User: The target is a spore photoproduct lyase family protein from Bacillota: MEHNDKTEIRFTINIQKVRDNFEVRTANINDRIDASIKAIKSDYPVGFIIAPVFIYDGWKDEYKQILFDLKNKLPSDLKHPLTFEVISHRYTMKAKNIINQIFPDNTLPMTEEERTFKYGQFGYGKYVYPKEELNNLKEFFKTTIEEIFPNGKIKYII

The starting minibinder is: GIRIDVEVSDDDIEVTVELDPDEELTDELVEDIIDAVLRALLRNVARRFFSRSDFSSSGIVVSIHEDPDGDIIIIVGGFEITITPDRPDN

The two are predicted to dock like this:
């Protein structure tokens, strides 16, 4: 019986729109996927962090495409189940204010009227997507990840 | 008070958070730690990329959440930073 001694390597991925607009000077999404494939072929356990997820017209198709792009590059025989963490976009007012001070012309979609206020585990307030939208997002990612990666493990979707 | 040191390299961001020994971890203090870490990270990111023309209009995405283990996770422009708040024993 073989044991996996290697530490899991986690890669952030997102849709190209988020990378191009809000992750300037980071690796392109395809380059991140290619790096993850190299780690998989080197027998590392690999996880993906899909964060932050934005909800807008057509978001599901774009996120599904990134997951298919990943699937199409995977080797046919995985030694370790892939793991997934999915985090919908959420923000605090303090973070929004800091971002607006540093990037006064940013186009990040941080509109409180389109969000629900919630306390975090430590009591700080944050704005999340409303419950119905979050449930729809959770259902979409659960179904889509399970379909595309039947042996994958979803750590959490929030 | 709070002391935060941020070390940024091409491949890594290291964050160290120190509290006074007598400081009790409250909800308000946790929020202040998150704020201070965000300010330090965003200043370092802006400083590294300030001279690029495409940087000035883009903004950098930030998202903050707690993982199931209770750690505070900050995602900044595609990087993940994990903060484990120091807490006194009860």
């Amino acid at each position: 019986m073989e044991h996996n001694d290697k530490t899991e390597i986690r890669f952030t991925i997102n849709i190209q729109k988020v990378r191009d607009n809000f992750e300037v000077r980071t690796a392109n999404i395809n380059d991140r996927i290619d790096a993850s494939i190299k780690a998989i072929k080197s027998d590392y356990p690999v996880g993906f962090i899909i964060a932050p997820v934005f909800i807008y017209d057509g978001w599901k198709d774009e996120y599904k495409q990134i997951l298919f792009d990943l699937k199409n590059k995977l080797p046919s025989d995985l030694k370790h189940p892939l793991t997934f963490e999915v985090i919908s976009h959420r923000y605090t007012m303090k973070a929004k204010n800091i971002i607006n001070q540093i990037f006064p012309d940013n186009t990040l979609p941080m509109t409180e009227e389109e969000r629900t206020f919630k306390y975090g585990q430590f009591g700080y307030g944050k704005y999340v997507y409303p419950k119905e939208e979050l449930n729809n997002l959770k259902e979409f990612f659960k179904t889509t990840i399970e379909e595309i990666f039947p042996n994958g493990k979803i750590k959490y979707i929030i | 008070g709070i002391r935060i040191d941020v070390e940024v390299s091409d491949d890594d961001i290291e964050v160290t958070v120190e509290l006074d020994p007598d400081e009790e971890l409250t909800d308000e203090l946790v929020e202040d730690i998150i704020d201070a870490v965000l300010r330090a990270l965003l200043r370092n990111v802006a400083r590294r990329f300030f001279s690029r023309s495409d940087f000035s209009s883009s903004g950098i995405v930030v998202s903050i959440h707690e993982d199931p283990d209770g750690d505070i996770i900050i995602i900044v422009g595609g990087f993940e930073i994990t903060i484990t708040p120091d807490r006194p024993d009860n």

Reply: All structures and outcomes here come from prediction, not from measured binding.

User: The first round makes E31D and I60N. Binder Glu31, in helix 1, packs against target Tyr124, and loop residue Ile60 against target Phe103. What happens?

Reply: Predicted affinity falls, and the variant has no reliable pose. A shorter acid and a polar amide may cover those rings less well, but their effects cannot be separated. The starting design remains the template, the best so far, on which each round builds.

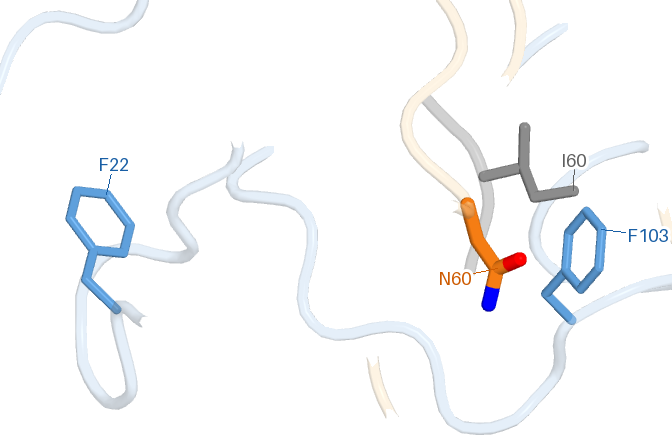
I60N near target Phe22 and Phe103, with the old side chain gray, the new one orange and target residues blue. Each close-up shows one of several predicted models, with close polar atoms joined by dashes; a bond that most other predictions lack is treated as absent in the text.

User: What about V30R? This helix 1 valine rests on target Phe122.

Reply: Computed binding goes down, with no dependable placement of the binder. A long, charged side chain probably fits poorly where a compact, nonpolar one meets the ring.

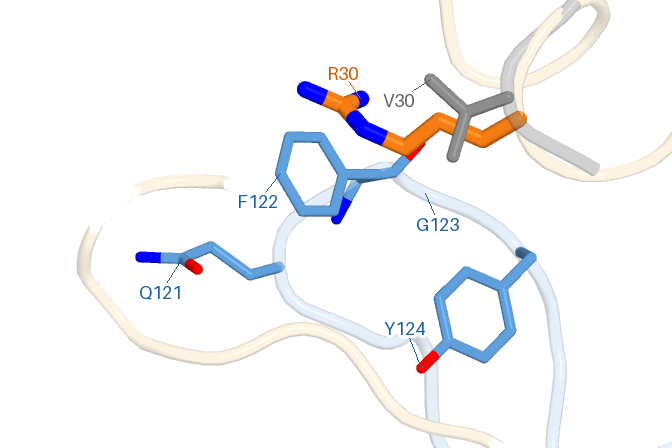
V30R laid onto the earlier pose, with target Gln121, Phe122, Gly123 and Tyr124.

User: And R39F? Arg39, in binder helix 1, touches target Ile98 and hydrogen-bonds to target Gln101.

Reply: The substitution is predicted to impair binding, and the pose becomes uncertain. Phenylalanine cannot supply that hydrogen bond, which may matter.

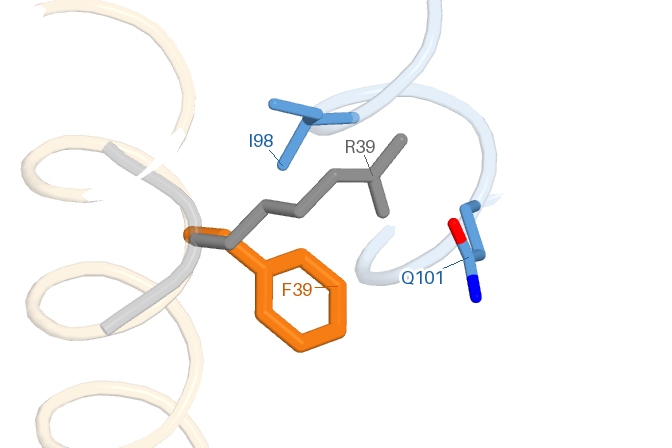
R39F beside target Ile98 and Gln101.

User: How do V30M and I60L fare, replacing the residues against target Phe122 and Phe103?

Reply: The modelled interaction gets weaker, and no trustworthy pose emerges. Both substitutions stay hydrophobic, so shape may matter at one or both sites.

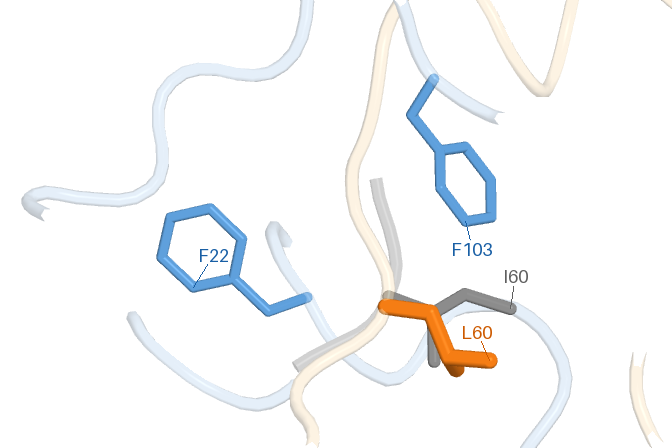
I60L near target Phe22 and Phe103.

User: Next come F55R and S63T. Phe55, in binder helix 2, contacts target Phe103. Ser63, in strand 3, touches target Pro52 and hydrogen-bonds to the backbone of target Arg90.

Reply: Predicted affinity rises, and both enter the template. Arg55 has no stable partner, while Thr63 lies against target Pro52 and His89 without the hydrogen bond. Binder Asp35 gains a salt bridge to target Lys94. Threonine's extra methyl may improve packing, though neither substitution is tested alone.

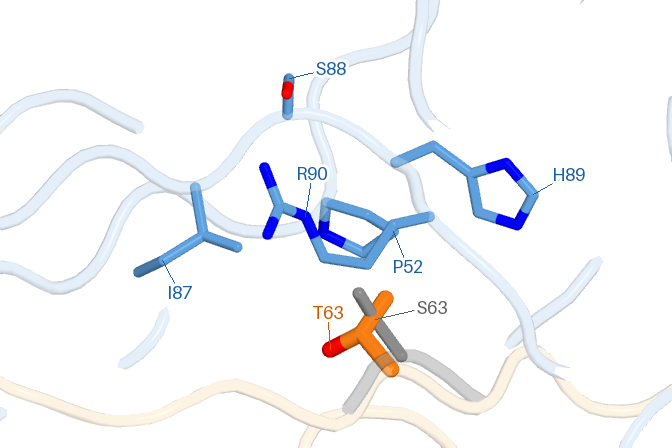
S63T among target Pro52, Ile87, Ser88, His89 and Arg90.

User: What of L38F, G59R and V62R? Leu38 in helix 1 meets target Ala95, and Val62 in strand 3 meets target Ile99. Loop residue Gly59 grazes target Asn21, Phe22, Phe103, Asn106 and Leu108.

Reply: Computed binding goes down sharply, leaving no reliable pose. Three larger side chains, two of them charged, probably crowd a largely nonpolar surface.

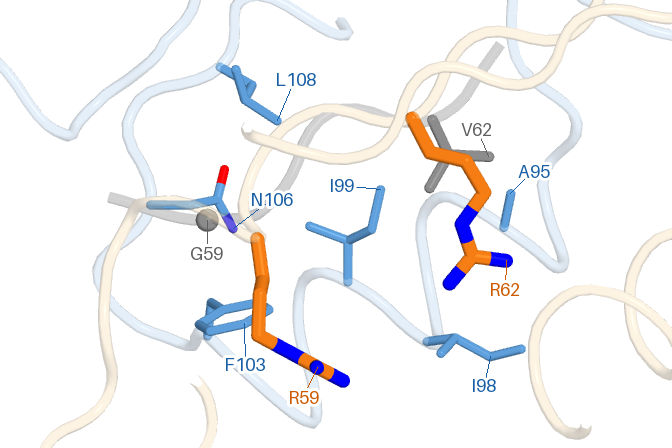
V62R and G59R with target Ala95, Ile98, Ile99, Phe103, Asn106 and Leu108.

User: How about V30I, V45L and S56R? Val30 contacts target Phe122, while Val45 in helix 1 and Ser56 in helix 2 have no consistent target partner.

Reply: Together they are predicted to improve binding, and all three are carried forward. Ile30 keeps its contact, Leu45 still has none, and Arg56 brushes target Asp105. Binder Arg39 and Ser58 gain hydrogen bonds to target Gln101 and the Asn21 backbone, respectively. These contacts do not single out a cause.

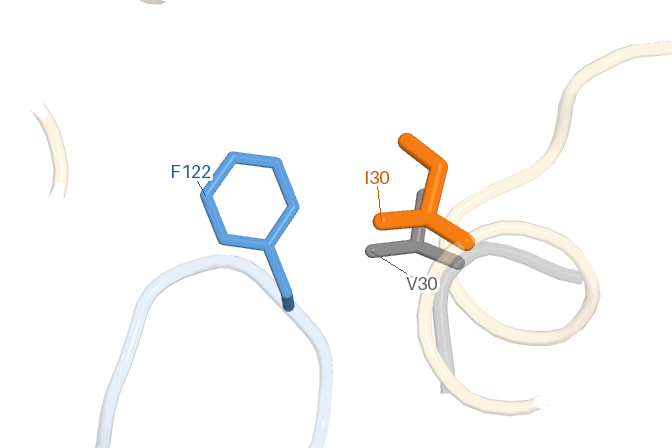
V30I beside target Phe122.

User: Consider A46I and V61M. Ala46 in helix 1 touches target Phe103. Loop residue Val61 sits among target Phe22, Pro52, Phe54 and Leu108, and shares a backbone hydrogen bond with Phe22.

Reply: The modelled interaction gets much weaker, and the binder cannot be placed with confidence. Either site may be too snug for a larger residue.

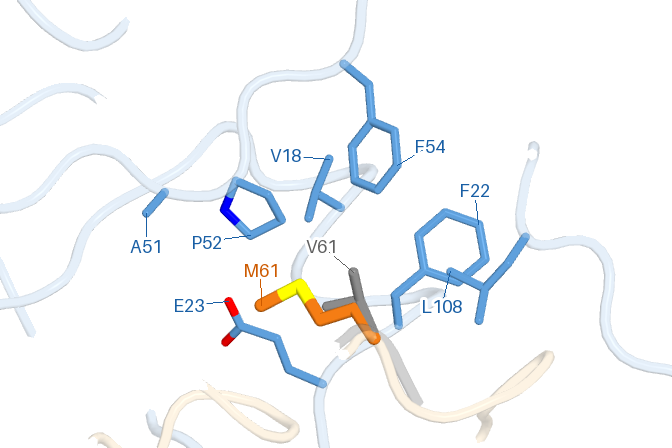
V61M amid target Val18, Phe22, Glu23, Ala51, Pro52, Phe54 and Leu108.

User: And L42R with R87E? Leu42 in helix 1 skims target Ile98, Ile99, Ile102 and Phe103, while binder loop residue Arg87 makes no lasting contact.

Reply: Predicted affinity falls. Arg42 reaches target Ile102 and Glu87 stays unengaged, but other helix 1 residues lose contacts with target Ala95, Ile98 and Phe103. A charge on this hydrophobic face may unseat the helix.

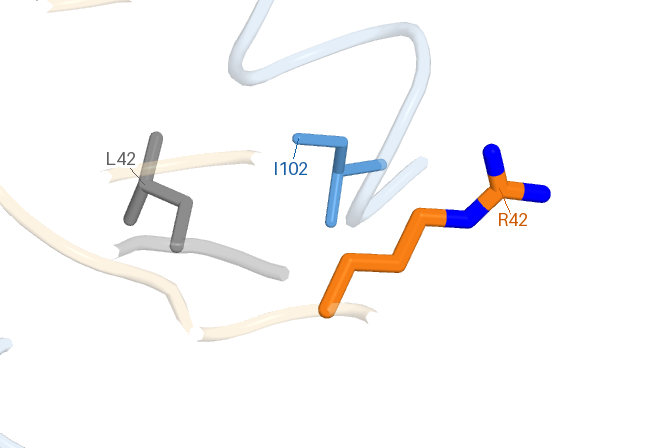
L42R beside target Ile102, with the old binder laid onto the new pose.

User: What does G59A do? The loop glycine only lightly touches target Asn21, Phe22, Phe103, Asn106 and Leu108.

Reply: Computed binding goes up, so Ala59 joins the template. It packs against target Phe22 and Leu108, suggesting that its methyl fills a small hydrophobic gap. Binder Leu45 also gains contact with target Val24, and binder Arg56 with target Pro104.

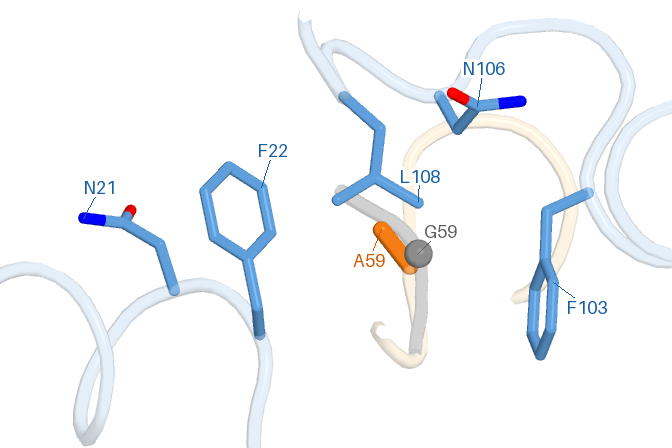
G59A with target Asn21, Phe22, Phe103, Asn106 and Leu108.

User: What about R56N? Binder Arg56 now lies against target Pro104 and Asp105, forms a salt bridge with Asp105, and makes backbone hydrogen bonds to Asp105 and Asn106.

Reply: This is predicted to impair binding. Asn56 holds no steady contact, probably because it lacks the reach and charge to engage that target loop.

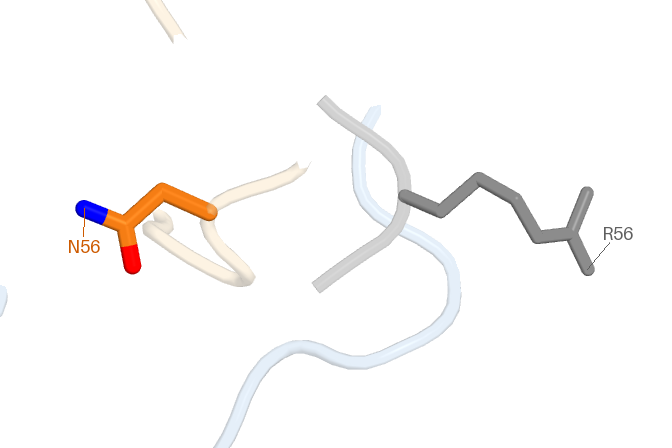
R56N with the old binder laid onto the new pose and no target residue close enough to draw.

User: And F50Y, in a binder loop where phenylalanine contacts target Val24 and Phe103?

Reply: The modelled interaction gets weaker. Tyr50 keeps both partners, while contacts shift elsewhere and binder Gly77 loses its backbone hydrogen bond to target Arg25. The cause is unclear, though a hydroxyl may be costly in these nonpolar surroundings.

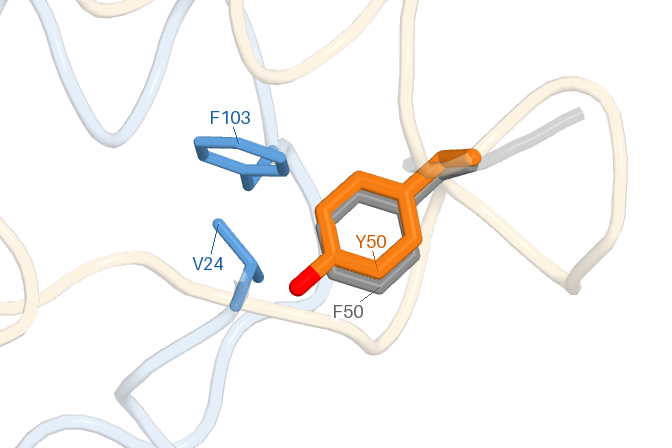
F50Y beside target Val24 and Phe103.

User: Suppose L45E accompanies R56N. Leu45 rests on target Val24, and Arg56 engages target Pro104, Asp105 and Asn106.

Reply: Predicted affinity falls steeply. Glu45 merely grazes target Arg25, and Asn56 target Asn21. The drop exceeds that for R56N alone, suggesting an added cost from putting a charge by the nonpolar valine.

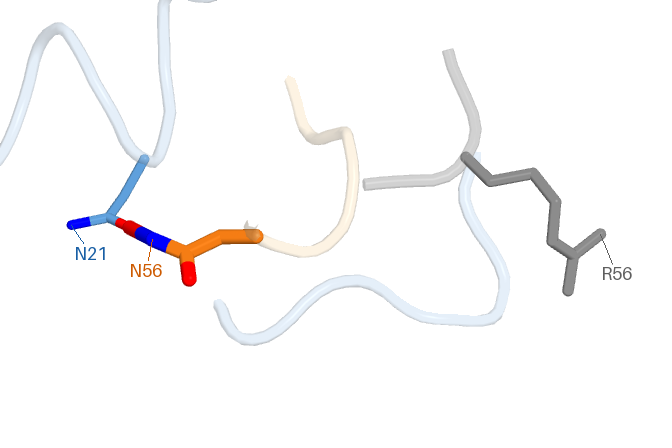
R56N near target Asn21, with the old binder laid onto the new pose.

User: What follows from R56K, S57D and E66Y? Arg56 holds that same target loop, its helix 2 neighbor Ser57 brushes target Asp105 and Asn106, and Glu66 in strand 3 skims target Gln121 and Phe122.

Reply: Computed binding goes far down, with no credible pose. Lysine may not reproduce arginine's contacts, Asp57 may repel target Asp105, or Tyr66 may be too bulky. This round cannot distinguish these explanations.

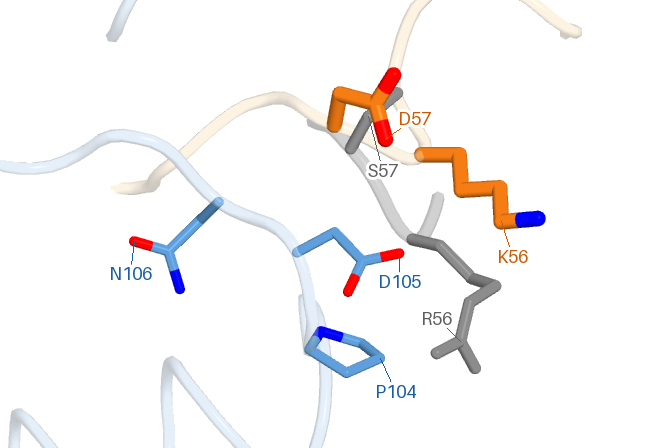
R56K and S57D laid onto the earlier pose, with target Pro104, Asp105 and Asn106.

User: How do F49Y and S58R fare? Phe49 in helix 1 touches target Val24, and loop residue Ser58 touches target Phe103.

Reply: The modelled interaction gets stronger, and the template takes both. Each keeps its partner, while binder Asp35 gains packing against target Lys94, and binder Leu42 replaces Leu38 against target Ile98. These modest shifts do not clearly explain the gain.

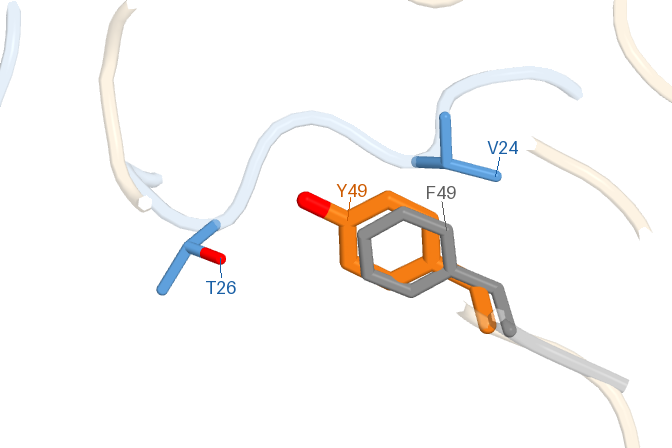
F49Y near target Val24 and Thr26.

User: And R39E with E66D? Arg39 lies on target Ile98, and Glu66 on target Gln121 and Phe122.

Reply: The pair is predicted to impair binding. Glu39 keeps its partner, while Asp66 hydrogen-bonds to target Gln121 but leaves Phe122. The salt bridge from binder Asp35 to target Lys94 disappears, as does binder Val62's contact with target Ile99. Those losses may outweigh the new bonds.

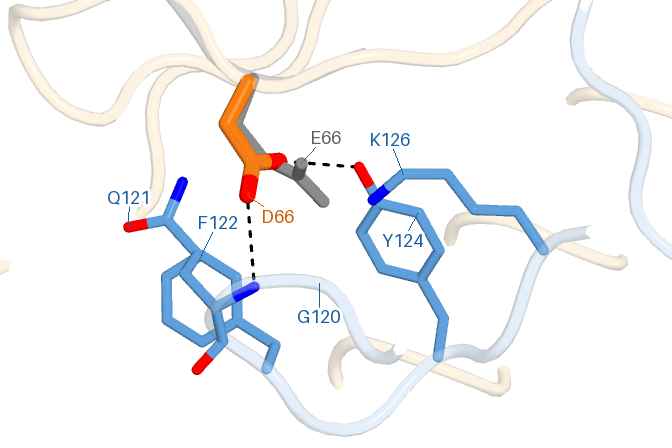
E66D with target Gly120, Gln121, Phe122, Tyr124 and Lys126.

User: What about H65K, E66D and P85L? His65 in strand 3 contacts target Ile87, Tyr156 and Ile158, hydrogen-bonding to Tyr156. Glu66 meets target Gln121 and Phe122, and loop residue Pro85 grazes the latter.

Reply: Computed binding goes down. Lys65 loses target Ile87 and the hydrogen bond, and binder Asp67 and Pro68 leave target Tyr156. Asp66 gains a salt bridge to target Lys126, while Leu85 remains peripheral. Looser packing around the tyrosine is a plausible cause, though E66D also appears in the previous weakened variant.

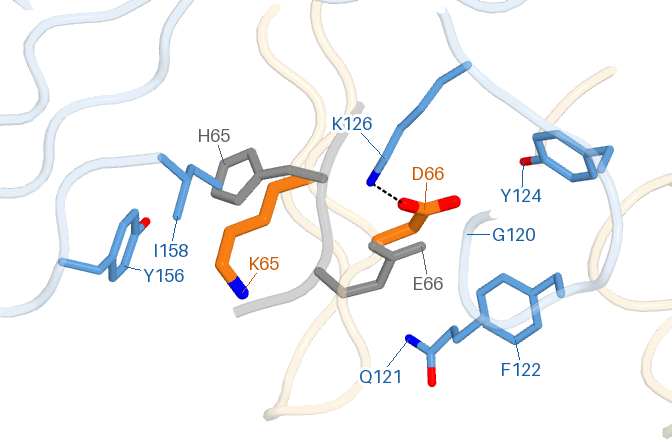
E66D and H65K with target Gln121, Phe122, Tyr124, Lys126, Tyr156 and Ile158.

User: What happens with L45R, replacing the leucine against target Val24?

Reply: Predicted affinity falls sharply. Arg45 sits near the likewise positive target Arg25, and binder Ile30, Glu31 and Asp35 lose packing with target Phe122, Tyr124 and Lys94. Repulsion may contribute, but glutamate also seems harmful here, so lost hydrophobic packing is the likelier shared cause.

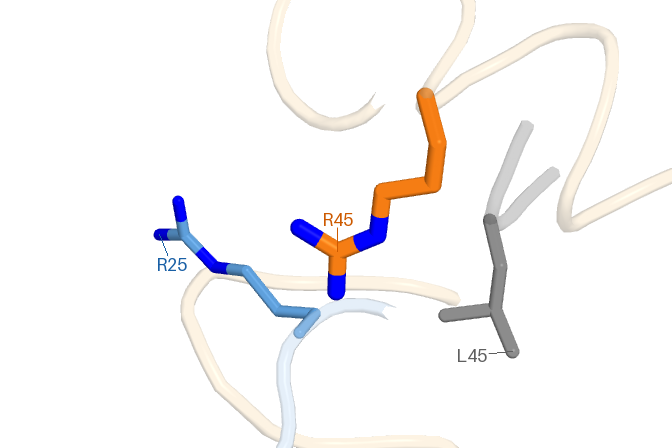
L45R near target Arg25, with the old binder laid onto the new pose.

User: Which design is best overall?

Reply: It is the template carrying V30I, V45L, F49Y, F55R, S56R, S58R, G59A and S63T. Its predicted binding is far stronger than the starting design's, and its interface is modelled with confidence.

Its sequence is: GIRIDVEVSDDDIEVTVELDPDEELTDELIEDIIDAVLRALLRNLARRYFSRSDRRSRAIVVTIHEDPDGDIIIIVGGFEITITPDRPDN

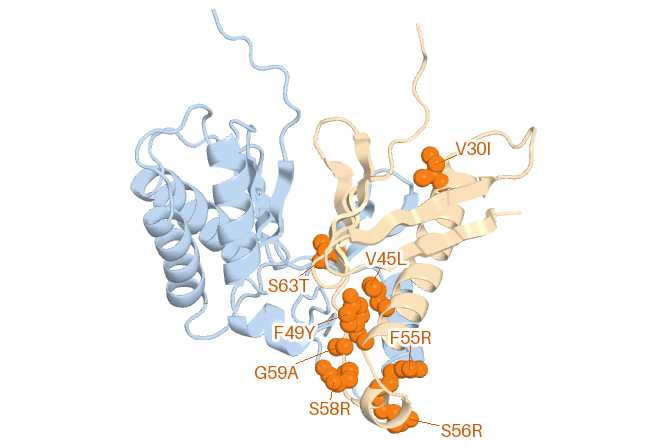
The final complex, with the target pale blue, the binder pale orange and side chains that differ from the start as orange spheres.

User: What does this target want from a binder?

Reply: The predictions favor closely fitted hydrophobic contacts. Binder Ala59 and Val61 supply small side chains against target Phe22 and Leu108. Binder Leu45, Ala46, Phe50 and Ile60 cover target Val24 and Phe103, with Tyr49 alongside. Binder Ile30, Leu42 and Val62 present branched, nonpolar groups to target Phe122, Ile98 and Ile99, respectively.

Around these, they favor polar residues with specific partners: binder Arg56 with target Asp105, binder Asp35 with target Lys94, and binder His65 with target Tyr156. Of those three, only Arg56 is tested alone.

They disfavor charge at binder position 45, arginine at 30, phenylalanine at 39, tyrosine at 50 and asparagine at 56. Less directly, the combined substitutions argue against arginine at 42 or 62 and bulky side chains at 46, 59 or 61.